# A nanobody against YciH, swap by swap

We start with a nanobody that sits across loops and helices of the stress response translation initiation inhibitor YciH, from Candidatus Thermoplasmatota.

Here is the target: MFIKIYVDVRRYGKKVTIIDGFDPKLVDLEEIAKMLKKKVAAGGTVKNGRIEIQGDHREKIAKILEDMGYTVEVL

And here is the starting nanobody: EVQLVESGGGQVETGGSLRLSCQASGSNARIYGLAWFRQRPGKEREFVATINVIKDTTTYGSSVKGRFTISRDNAKSTVYLQMNSLKPEDTAVYYCYAVSDRGESWGQGTQVTVSS

Predicted structure:
């Protein structure tokens, strides 16, 4: 499983960290999102098979997922 | 790393049933997803079934839907695949798969052979 992390800039310049690559058929995305929101102390949601975390947390989330054993690419 | 051990494979006649088991061992890992895959002779590994570990909702591959049932036993840390109405086309190595806070893990597989 290959995870990609990037930032999407929304209205008013607001940044959202996108985590893509977890297959929603195989993985409970809401549970992963819950864990990530707790670890970075930010809001977030699951949308279109991707996890969205408010703010720019690419570096921290990449480290969290890499420490769990996933292969991660920060874009 | 979660260790997954499959069991329950074997040889069965067309129309028969088998129950596969997969036990997670040696880990207190938090599981985010559980599934069964299979690899038929000369084919790529393919999705069979998954169960949502929180909601207990299930999803099946089209070729097995209505015949196979995935379930789990939280007390035994075990996931099952009940295979009914077996066909020769179900002959494959069946793999247990988990996604956890220790990455993704695969079992070593168990052979299922369905004879005519």
């Amino acid at each position: 499983m290959f995870i990609k992390i990037y930032v999407d800039v929304r209205r008013y310049g607001k940044k959202v960290t996108i985590i893509d690559g977890f297959d929603p058929k195989l993985v409970d995305l809401e549970e992963i999102a819950k864990m990530l929101k707790k670890k970075v102390a930010a809001g977030g949601t699951v949308k279109n098979g991707r996890i969205e975390i408010q703010g720019d947390h690419r570096e921290k989330i990449a480290k969290i997922l890499e420490d769990m054993g996933y292969t991660v690419e920060v874009l | 790393e979660v260790q997954l051990v499959e069991s329950g494979g074997g040889q069965v006649e067309t129309g028969g049933s088998l129950r596969l088991s997969c036990q997670a061992s040696g880990s207190n890992a938090r599981i985010y997803g559980l599934a069964w895959f299979r690899q038929r002779p000369g084919k790529e590994r393919e999705f069979v079934a998954t169960i949502n570990v929180i909601k207990d909702t299930t999803t099946y591959g089209s070729s097995v839907k209505g015949r196979f049932t995935i379930s789990r036993d939280n007390a035994k840390s075990t996931v099952y695949l009940q295979m009914n109405s077996l066909k020769p086309e179900d002959t494959a190595v069946y793999y247990c798969y988990a996604v956890s806070d220790r990455g993704e893990s695969w079992g070593q597989g168990t052979q299922v052979t369905v004879s005519s």

Numbering runs sequentially along each chain, without an antibody scheme. In the binder's CDR1, Arg30 forms a salt bridge with target Glu31, while Tyr32 lies against the same helix. CDR2 meets target Lys25, Asp28 and Glu31, and the framework's Phe37 and Phe47 cover target Leu26. CDR3 reaches target Met1, Val27, Met68 and Tyr70.

All the structures and binding outcomes are computational estimates, and none has been measured. Each round makes its swaps in the best design so far, which we call the parent sequence.

## Round 1: Tyr97Phe/Glu104Ala

Both swaps are in CDR3. Tyr97 grazes target Met1 and Leu26, while Glu104 rests on Met1 and hydrogen-bonds to its backbone.

The modelled interface improves, and both swaps enter the parent sequence. Phe97 settles against Leu26, and Ala104 gives up Met1, only brushing target Tyr70. Elsewhere, binder Asn52 gains packing against target Asp28, and binder Gly103 a backbone hydrogen bond to Tyr70. Shedding a hydroxyl may suit the greasy leucine, but we cannot divide the credit.

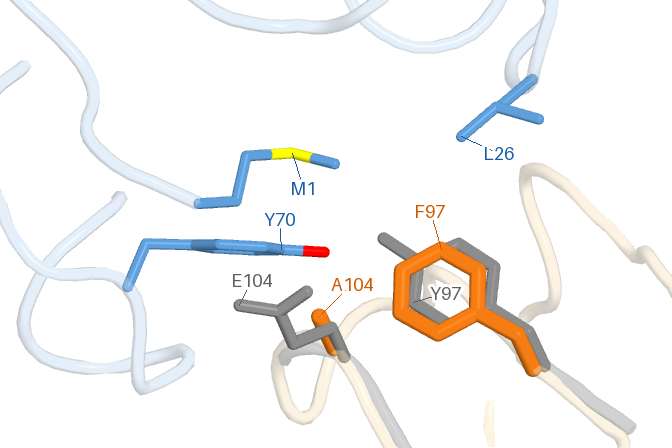
Tyr97Phe/Glu104Ala, with old side chains in gray, new ones in orange, and target Met1, Leu26 and Tyr70 in blue. Here and below, any dashes link polar atoms that lie close in one sampled model; a bond that most other predictions lack is treated as absent in the text.

## Round 2: Val99Thr/Ala104Ser

Staying in CDR3, we add two hydroxyls. Val99 nestles against target Val27 and Tyr70, and Ala104 just reaches Tyr70.

Computed binding goes down sharply, so the parent sequence stands. The variant cannot be placed reliably on the target. Threonine has nearly valine's shape, so the trouble may be polarity in a hydrophobic spot, though the serine could contribute.

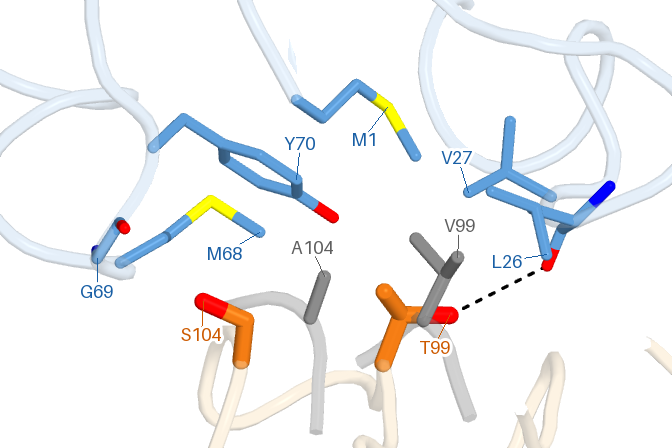
Val99Thr/Ala104Ser with target Met1, Val27 and Tyr70.

## Round 3: Arg30Lys/Asp101Phe

Arg30 in CDR1 pairs with target Glu31, and Asp101 in CDR3 lightly touches target Met68.

This pair is far inferior by the score and is dropped. No trustworthy pose emerges. Lysine keeps the positive charge, which makes trading a small acid for a bulky ring the likelier cause, but this round cannot separate them.

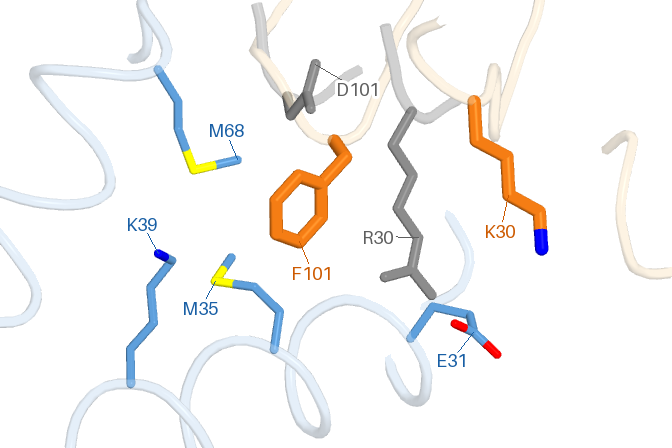
Arg30Lys/Asp101Phe with target Glu31, Met35, Lys39 and Met68.

## Round 4: Ala35Gly

Now we remove a single methyl group from CDR1, where Ala35 makes only glancing contact with target Leu26.

The swap is predicted to weaken binding greatly, and alanine stays. The model loses any convincing placement. So faint a contact hardly explains that; perhaps glycine loosens the strand that supports the binding face.

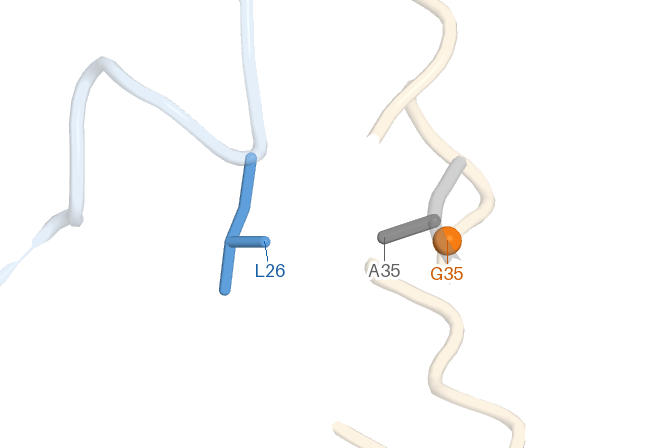
Ala35Gly beside target Leu26.

## Round 5: Tyr32His/Ala104Ser

Tyr32 in CDR1 lies on target Glu31 and Ile32 and shares a backbone-to-backbone hydrogen bond with target Asp28. Ala104 in CDR3 skims target Tyr70.

The modelled interface deteriorates badly, leaving no dependable pose, and neither swap is kept. Histidine, smaller and more polar, may cover the helix poorly. However, Ala104Ser also features in round 2's loss, so it remains a suspect.

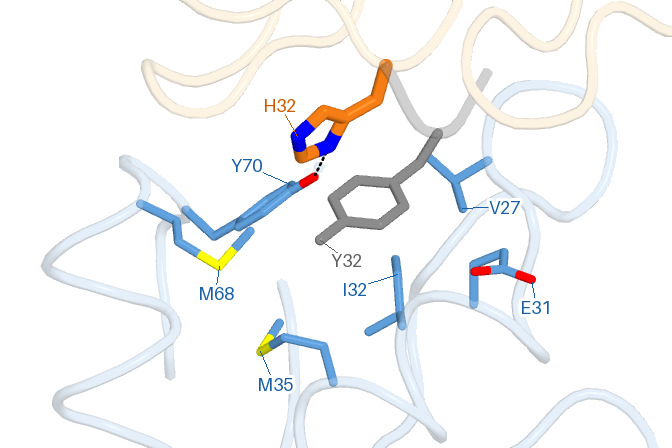
Tyr32His with target Val27, Glu31, Ile32 and Met35.

## Round 6: Tyr32Ile/Gly33Ser

These two are neighbours in CDR1. Tyr32 holds target Asp28, Glu31 and Ile32, while Gly33 brushes target Leu26 and Val27.

Computed binding goes down steeply, and we keep the parent sequence. With the pose uncertain, we can only infer that branched isoleucine is a poor substitute for a flat ring, or that serine crowds the target's loop.

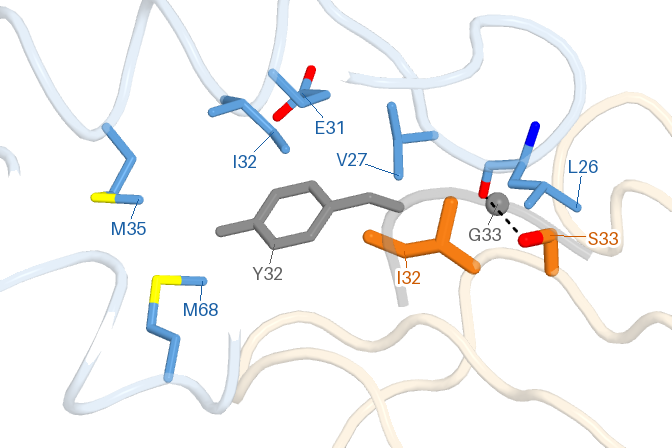
Tyr32Ile/Gly33Ser with target Leu26, Val27, Glu31 and Ile32.

## Round 7: Ile54Arg

Over in CDR2, Ile54 leans against target Glu31. Its replacement is longer and positively charged.

This swap is predicted to strengthen binding, and it joins the parent sequence. Arg54 lies along target Asp28 and Glu31 and forms salt bridges with both, although binder Asn52 loses its packing against Asp28. The likely reason is charge complementarity: arginine still offers a hydrocarbon stem for packing, and its tip pairs with acids as isoleucine cannot.

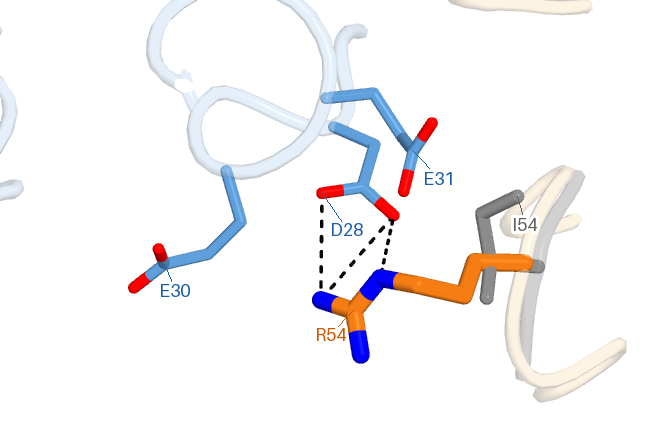
Ile54Arg with target Asp28, Glu30 and Glu31.

## Round 8: Thr50Leu/Val99Ile

Thr50 in CDR2 now only grazes target Lys25 and Leu26, and Val99 in CDR3 sits against target Val27 and Tyr70. Both become larger and greasier.

By the score, the result is far inferior, and it is set aside. No reliable pose is found. The extra bulk may not fit against the target's loop, at either position or both.

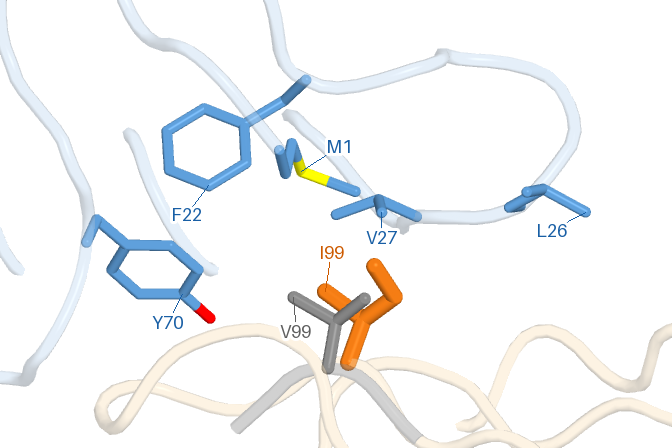
Val99Ile, laid onto the earlier design's pose, with target Phe22, Leu26, Val27 and Tyr70.

## Round 9: Ser100Met/Gly103Ile

Both of these CDR3 residues make backbone hydrogen bonds: Ser100 with target Tyr70, and Gly103 with target Met68 and Tyr70.

The modelled interface deteriorates severely, and the parent sequence is unchanged. We get no credible placement. Glycine allows backbone angles that isoleucine resists, so the loop may lose its shape, though methionine may also be responsible.

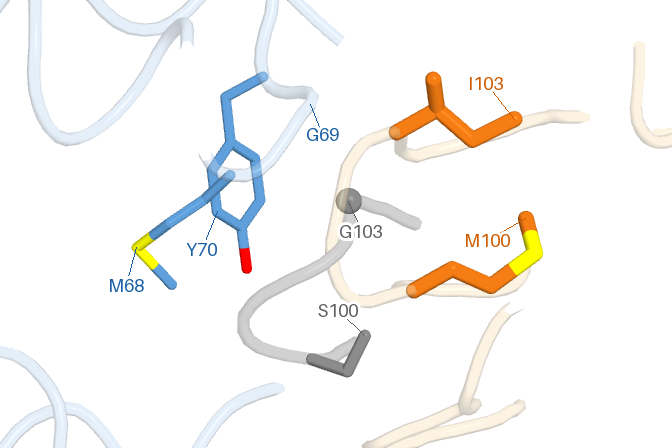
Ser100Met/Gly103Ile with target Met68, Gly69 and Tyr70.

## Round 10: Asn52Gly/Phe97His

In the current parent sequence, Asn52 in CDR2 only skims target Asp28, and Phe97 in CDR3 lightly meets target Met1 and Leu26.

Computed binding goes down a long way, so both swaps are discarded. Gly52 has no consistent target contact, and His97 just brushes Leu26. Packing against Asp28 passes from binder Arg54 to binder Val53. Asparagine may help position CDR2, or histidine may be too polar beside leucine.

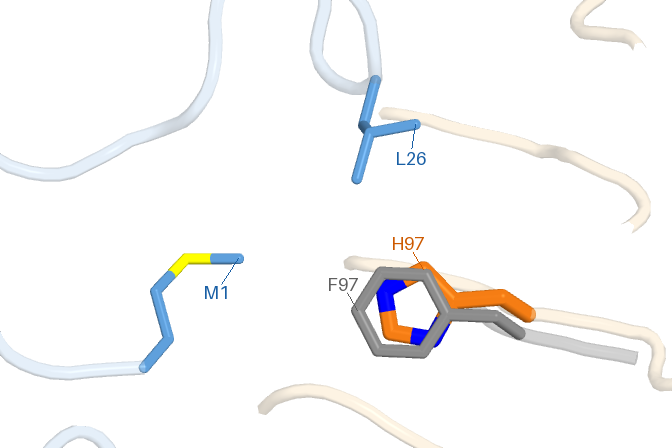
Phe97His with target Met1 and Leu26.

## Round 11: Arg30Ser/Val99Leu

Arg30 supplies CDR1's salt bridge to target Glu31, and Val99 supplies CDR3's packing against target Val27 and Tyr70.

Together the swaps are predicted to weaken binding greatly, and neither survives. The pose is unresolved. Serine cannot form the salt bridge, and leucine may fit poorly where valine sits; either could account for the loss.

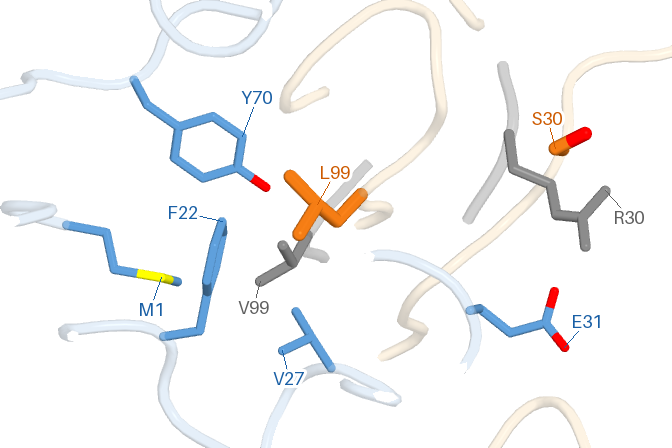
Arg30Ser/Val99Leu with target Phe22, Val27, Glu31 and Tyr70.

## Round 12: Gly33Tyr/Gly103Ser

Here two glycines acquire side chains. Gly33 in CDR1 grazes target Leu26 and Val27, and Gly103 in CDR3 bonds through its backbone to target Met68 and Tyr70.

The variant is far inferior by the score, with no settled pose, so both glycines stay. There may be no room for a ring at binder position 33, and even serine might disturb CDR3's shape.

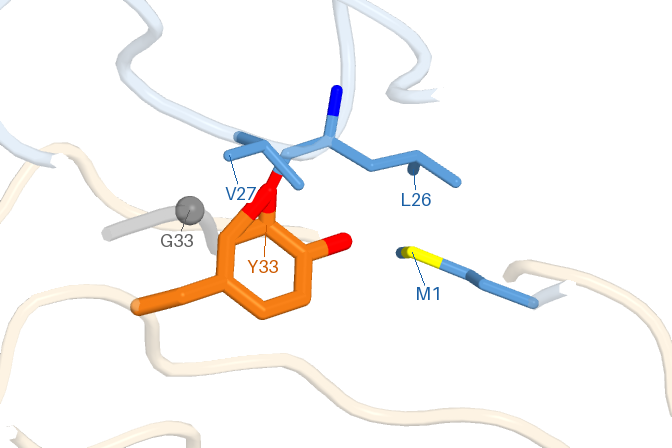
Gly33Tyr with target Met1, Leu26 and Val27.

## Round 13: Ser100His

This time CDR3's Ser100, with its backbone hydrogen bond to target Tyr70, changes alone.

Computed binding goes down sharply, and serine is retained. Yet His100 makes the same hydrogen bond, so the contacts do not explain the result. A need for a small side chain would fit both this round and round 9.

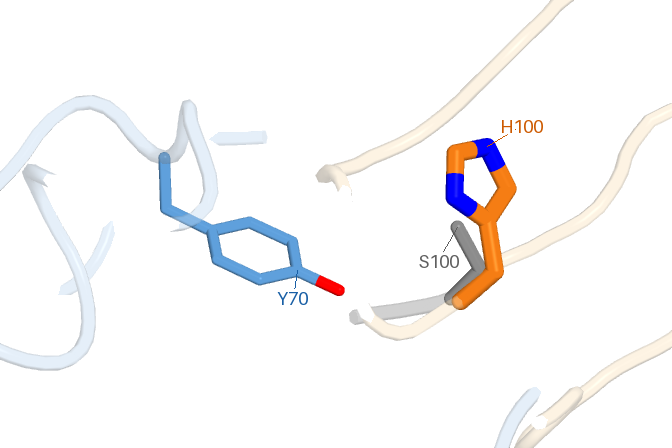
Ser100His beside target Tyr70.

## Round 14: Gly33Asp/Thr50Arg

Next come two charges. Gly33 in CDR1 brushes target Leu26 and Val27, and Thr50 in CDR2 just reaches target Lys25 and Leu26.

The modelled interface deteriorates drastically, and the pair is dropped. Lacking a reliable pose, we can suggest two causes: aspartate brings bulk and charge to hydrophobic residues, and the long arginine may crowd the loop or repel Lys25.

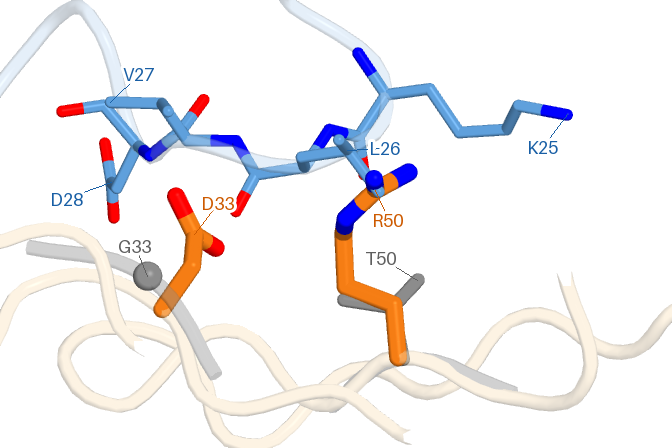
Gly33Asp/Thr50Arg, laid onto the earlier design's pose, with target Lys25, Leu26, Val27 and Asp28.

## Round 15: Leu34Ile

Leu34 in CDR1 has only marginal contact with target Leu26, and the swap moves its branch point.

Computed binding is essentially unchanged, and the parent sequence keeps leucine. Ile34 touches Leu26 just as lightly. Presumably this side chain contributes little to the interface, and a similar hydrophobic one can stand in.

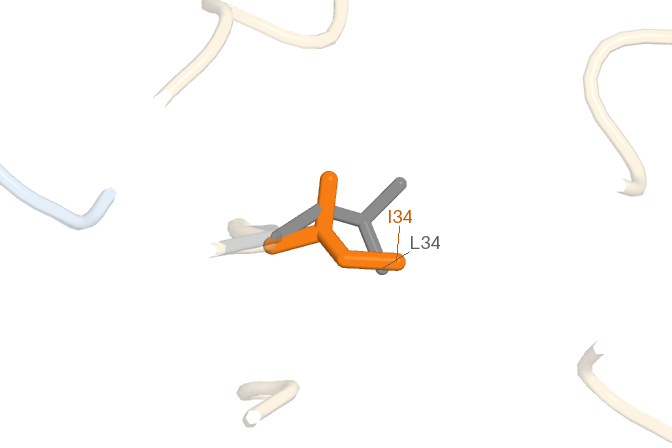
Leu34Ile, with no target residue near enough to be drawn.

## Round 16: Tyr32Val

Now CDR1's Tyr32 changes by itself. It covers target Glu31 and Ile32, with its backbone bonded to that of target Asp28.

Valine is predicted to weaken binding severely, so tyrosine stays. No convincing pose remains, and here we can assign the loss to one position. Taken with the histidine and isoleucine variants, it suggests that this helix calls for a large aromatic ring.

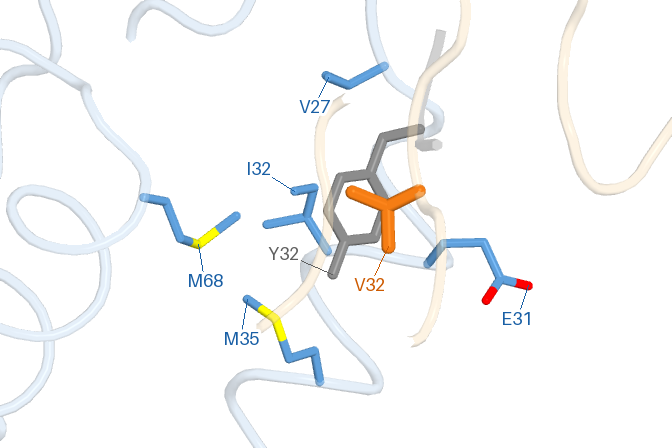
Tyr32Val with target Val27, Glu31, Ile32, Met35 and Met68.

## Round 17: Arg30Lys/Arg102Tyr

Two arginines are replaced. Arg30 in CDR1 pairs with target Glu31, and Arg102 in CDR3 grazes target Met68.

The variant is superior by the score and becomes the parent sequence. Lys30 preserves the salt bridge, and Tyr102 still only grazes Met68. Binder Asn52 regains packing against target Asp28, while binder Gly103 loses its hydrogen bond to target Tyr70. These contacts do not clearly explain the gain, and neither swap can claim it alone. Lysine's acceptability here does point toward Asp101Phe as the problem in round 3.

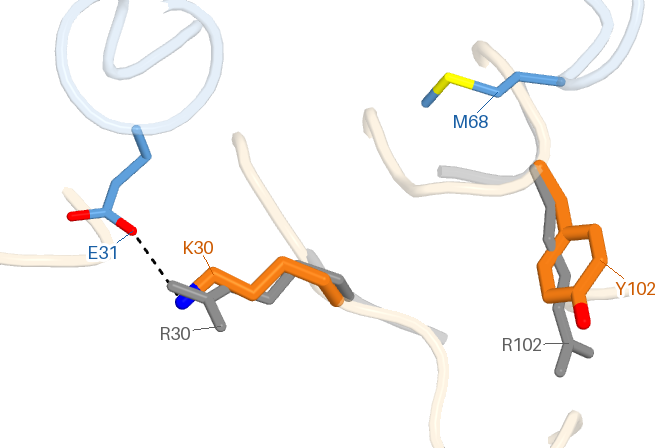
Arg30Lys/Arg102Tyr with target Glu31 and Met68.

## Round 18: Asp101Tyr

Next door in CDR3, Asp101 also makes slight contact with target Met68, and it too becomes tyrosine.

The modelled interface deteriorates greatly, and aspartate remains. Tyr101 actually packs more fully against Met68, so added contact is a poor guide here. Aspartate's charge or its influence on loop shape may matter, which would also fit round 3.

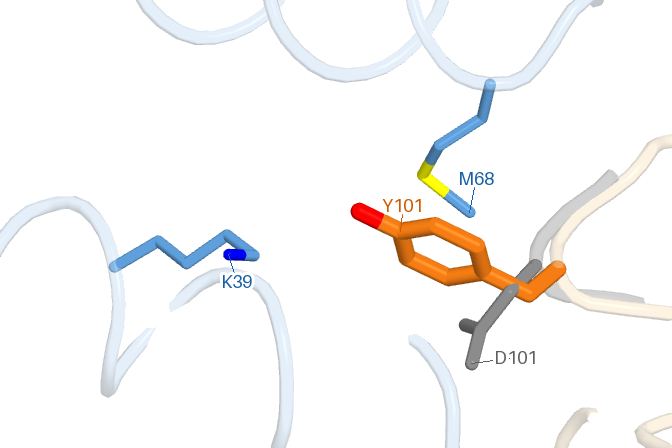
Asp101Tyr with target Lys39 and Met68.

## Round 19: Lys30Ser/Gly103Ala

Lys30 in CDR1 holds the salt bridge to target Glu31, and Gly103 in CDR3 bonds backbone to backbone with target Met68.

Computed binding goes down steeply, with no dependable pose, and neither swap is carried forward. Serine removes the charge, and alanine's methyl may strain the loop, but their effects cannot be separated.

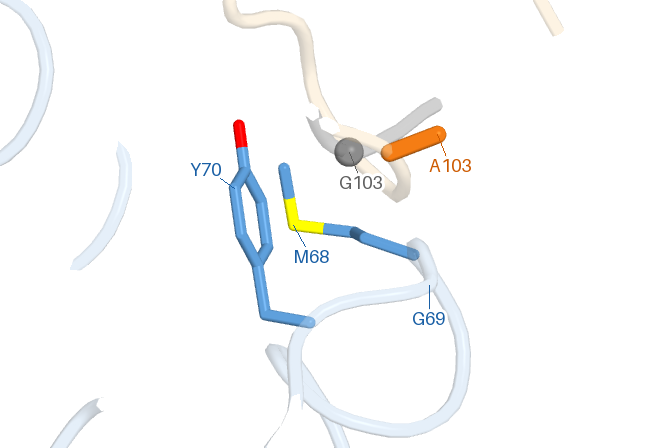
Gly103Ala, laid onto the earlier design's pose, with target Met68, Gly69 and Tyr70.

## What this target wants

The best design comes from round 17 and carries Arg30Lys/Ile54Arg/Tyr97Phe/Arg102Tyr/Glu104Ala. It is far superior to the start by the score, and its interface is predicted with confidence.

Here is its sequence: EVQLVESGGGQVETGGSLRLSCQASGSNAKIYGLAWFRQRPGKEREFVATINVRKDTTTYGSSVKGRFTISRDNAKSTVYLQMNSLKPEDTAVYYCFAVSDYGASWGQGTQVTVSS

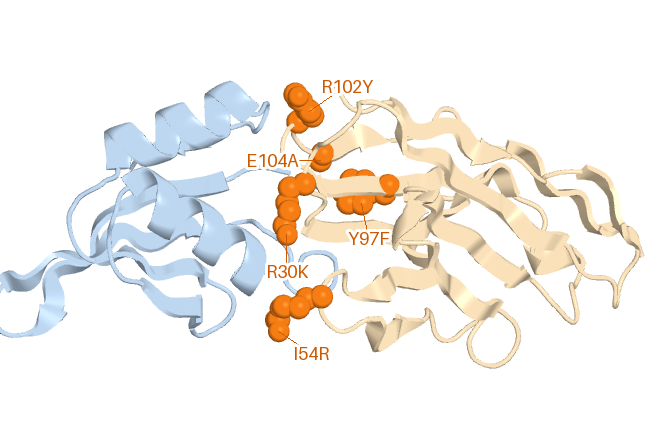
The whole final complex, with the target pale blue, the binder pale orange, and side chains that differ from the start as orange spheres.

The predictions favor positive charge facing target Asp28 and Glu31: arginine at binder position 54, the one gain traced to a single swap, and lysine or arginine at 30. Alongside, they favor keeping binder Tyr32 on the helix and Asn52 hydrogen-bonded to target Asp28.

Around target Met1, Leu26, Val27 and Tyr70, they favor closely fitted hydrophobic side chains, supplied by binder Phe37, Phe47, Phe97 and Val99. Variants with a larger or more polar residue at 99 all fare poorly, though each carries a second swap.

Finally, they favor keeping the binder's compact residues: Gly33, Ala35 and Thr50 beside the target's Leu26 loop, and Ser100 and Gly103 where backbone hydrogen bonds reach target Tyr70 and Met68. The evidence for the glycines and Thr50 likewise comes only from paired swaps. The clearest things to avoid in the binder, by these predictions, are losing the ring at 32, removing the methyl at 35, and putting a bulky ring at 100 or 101.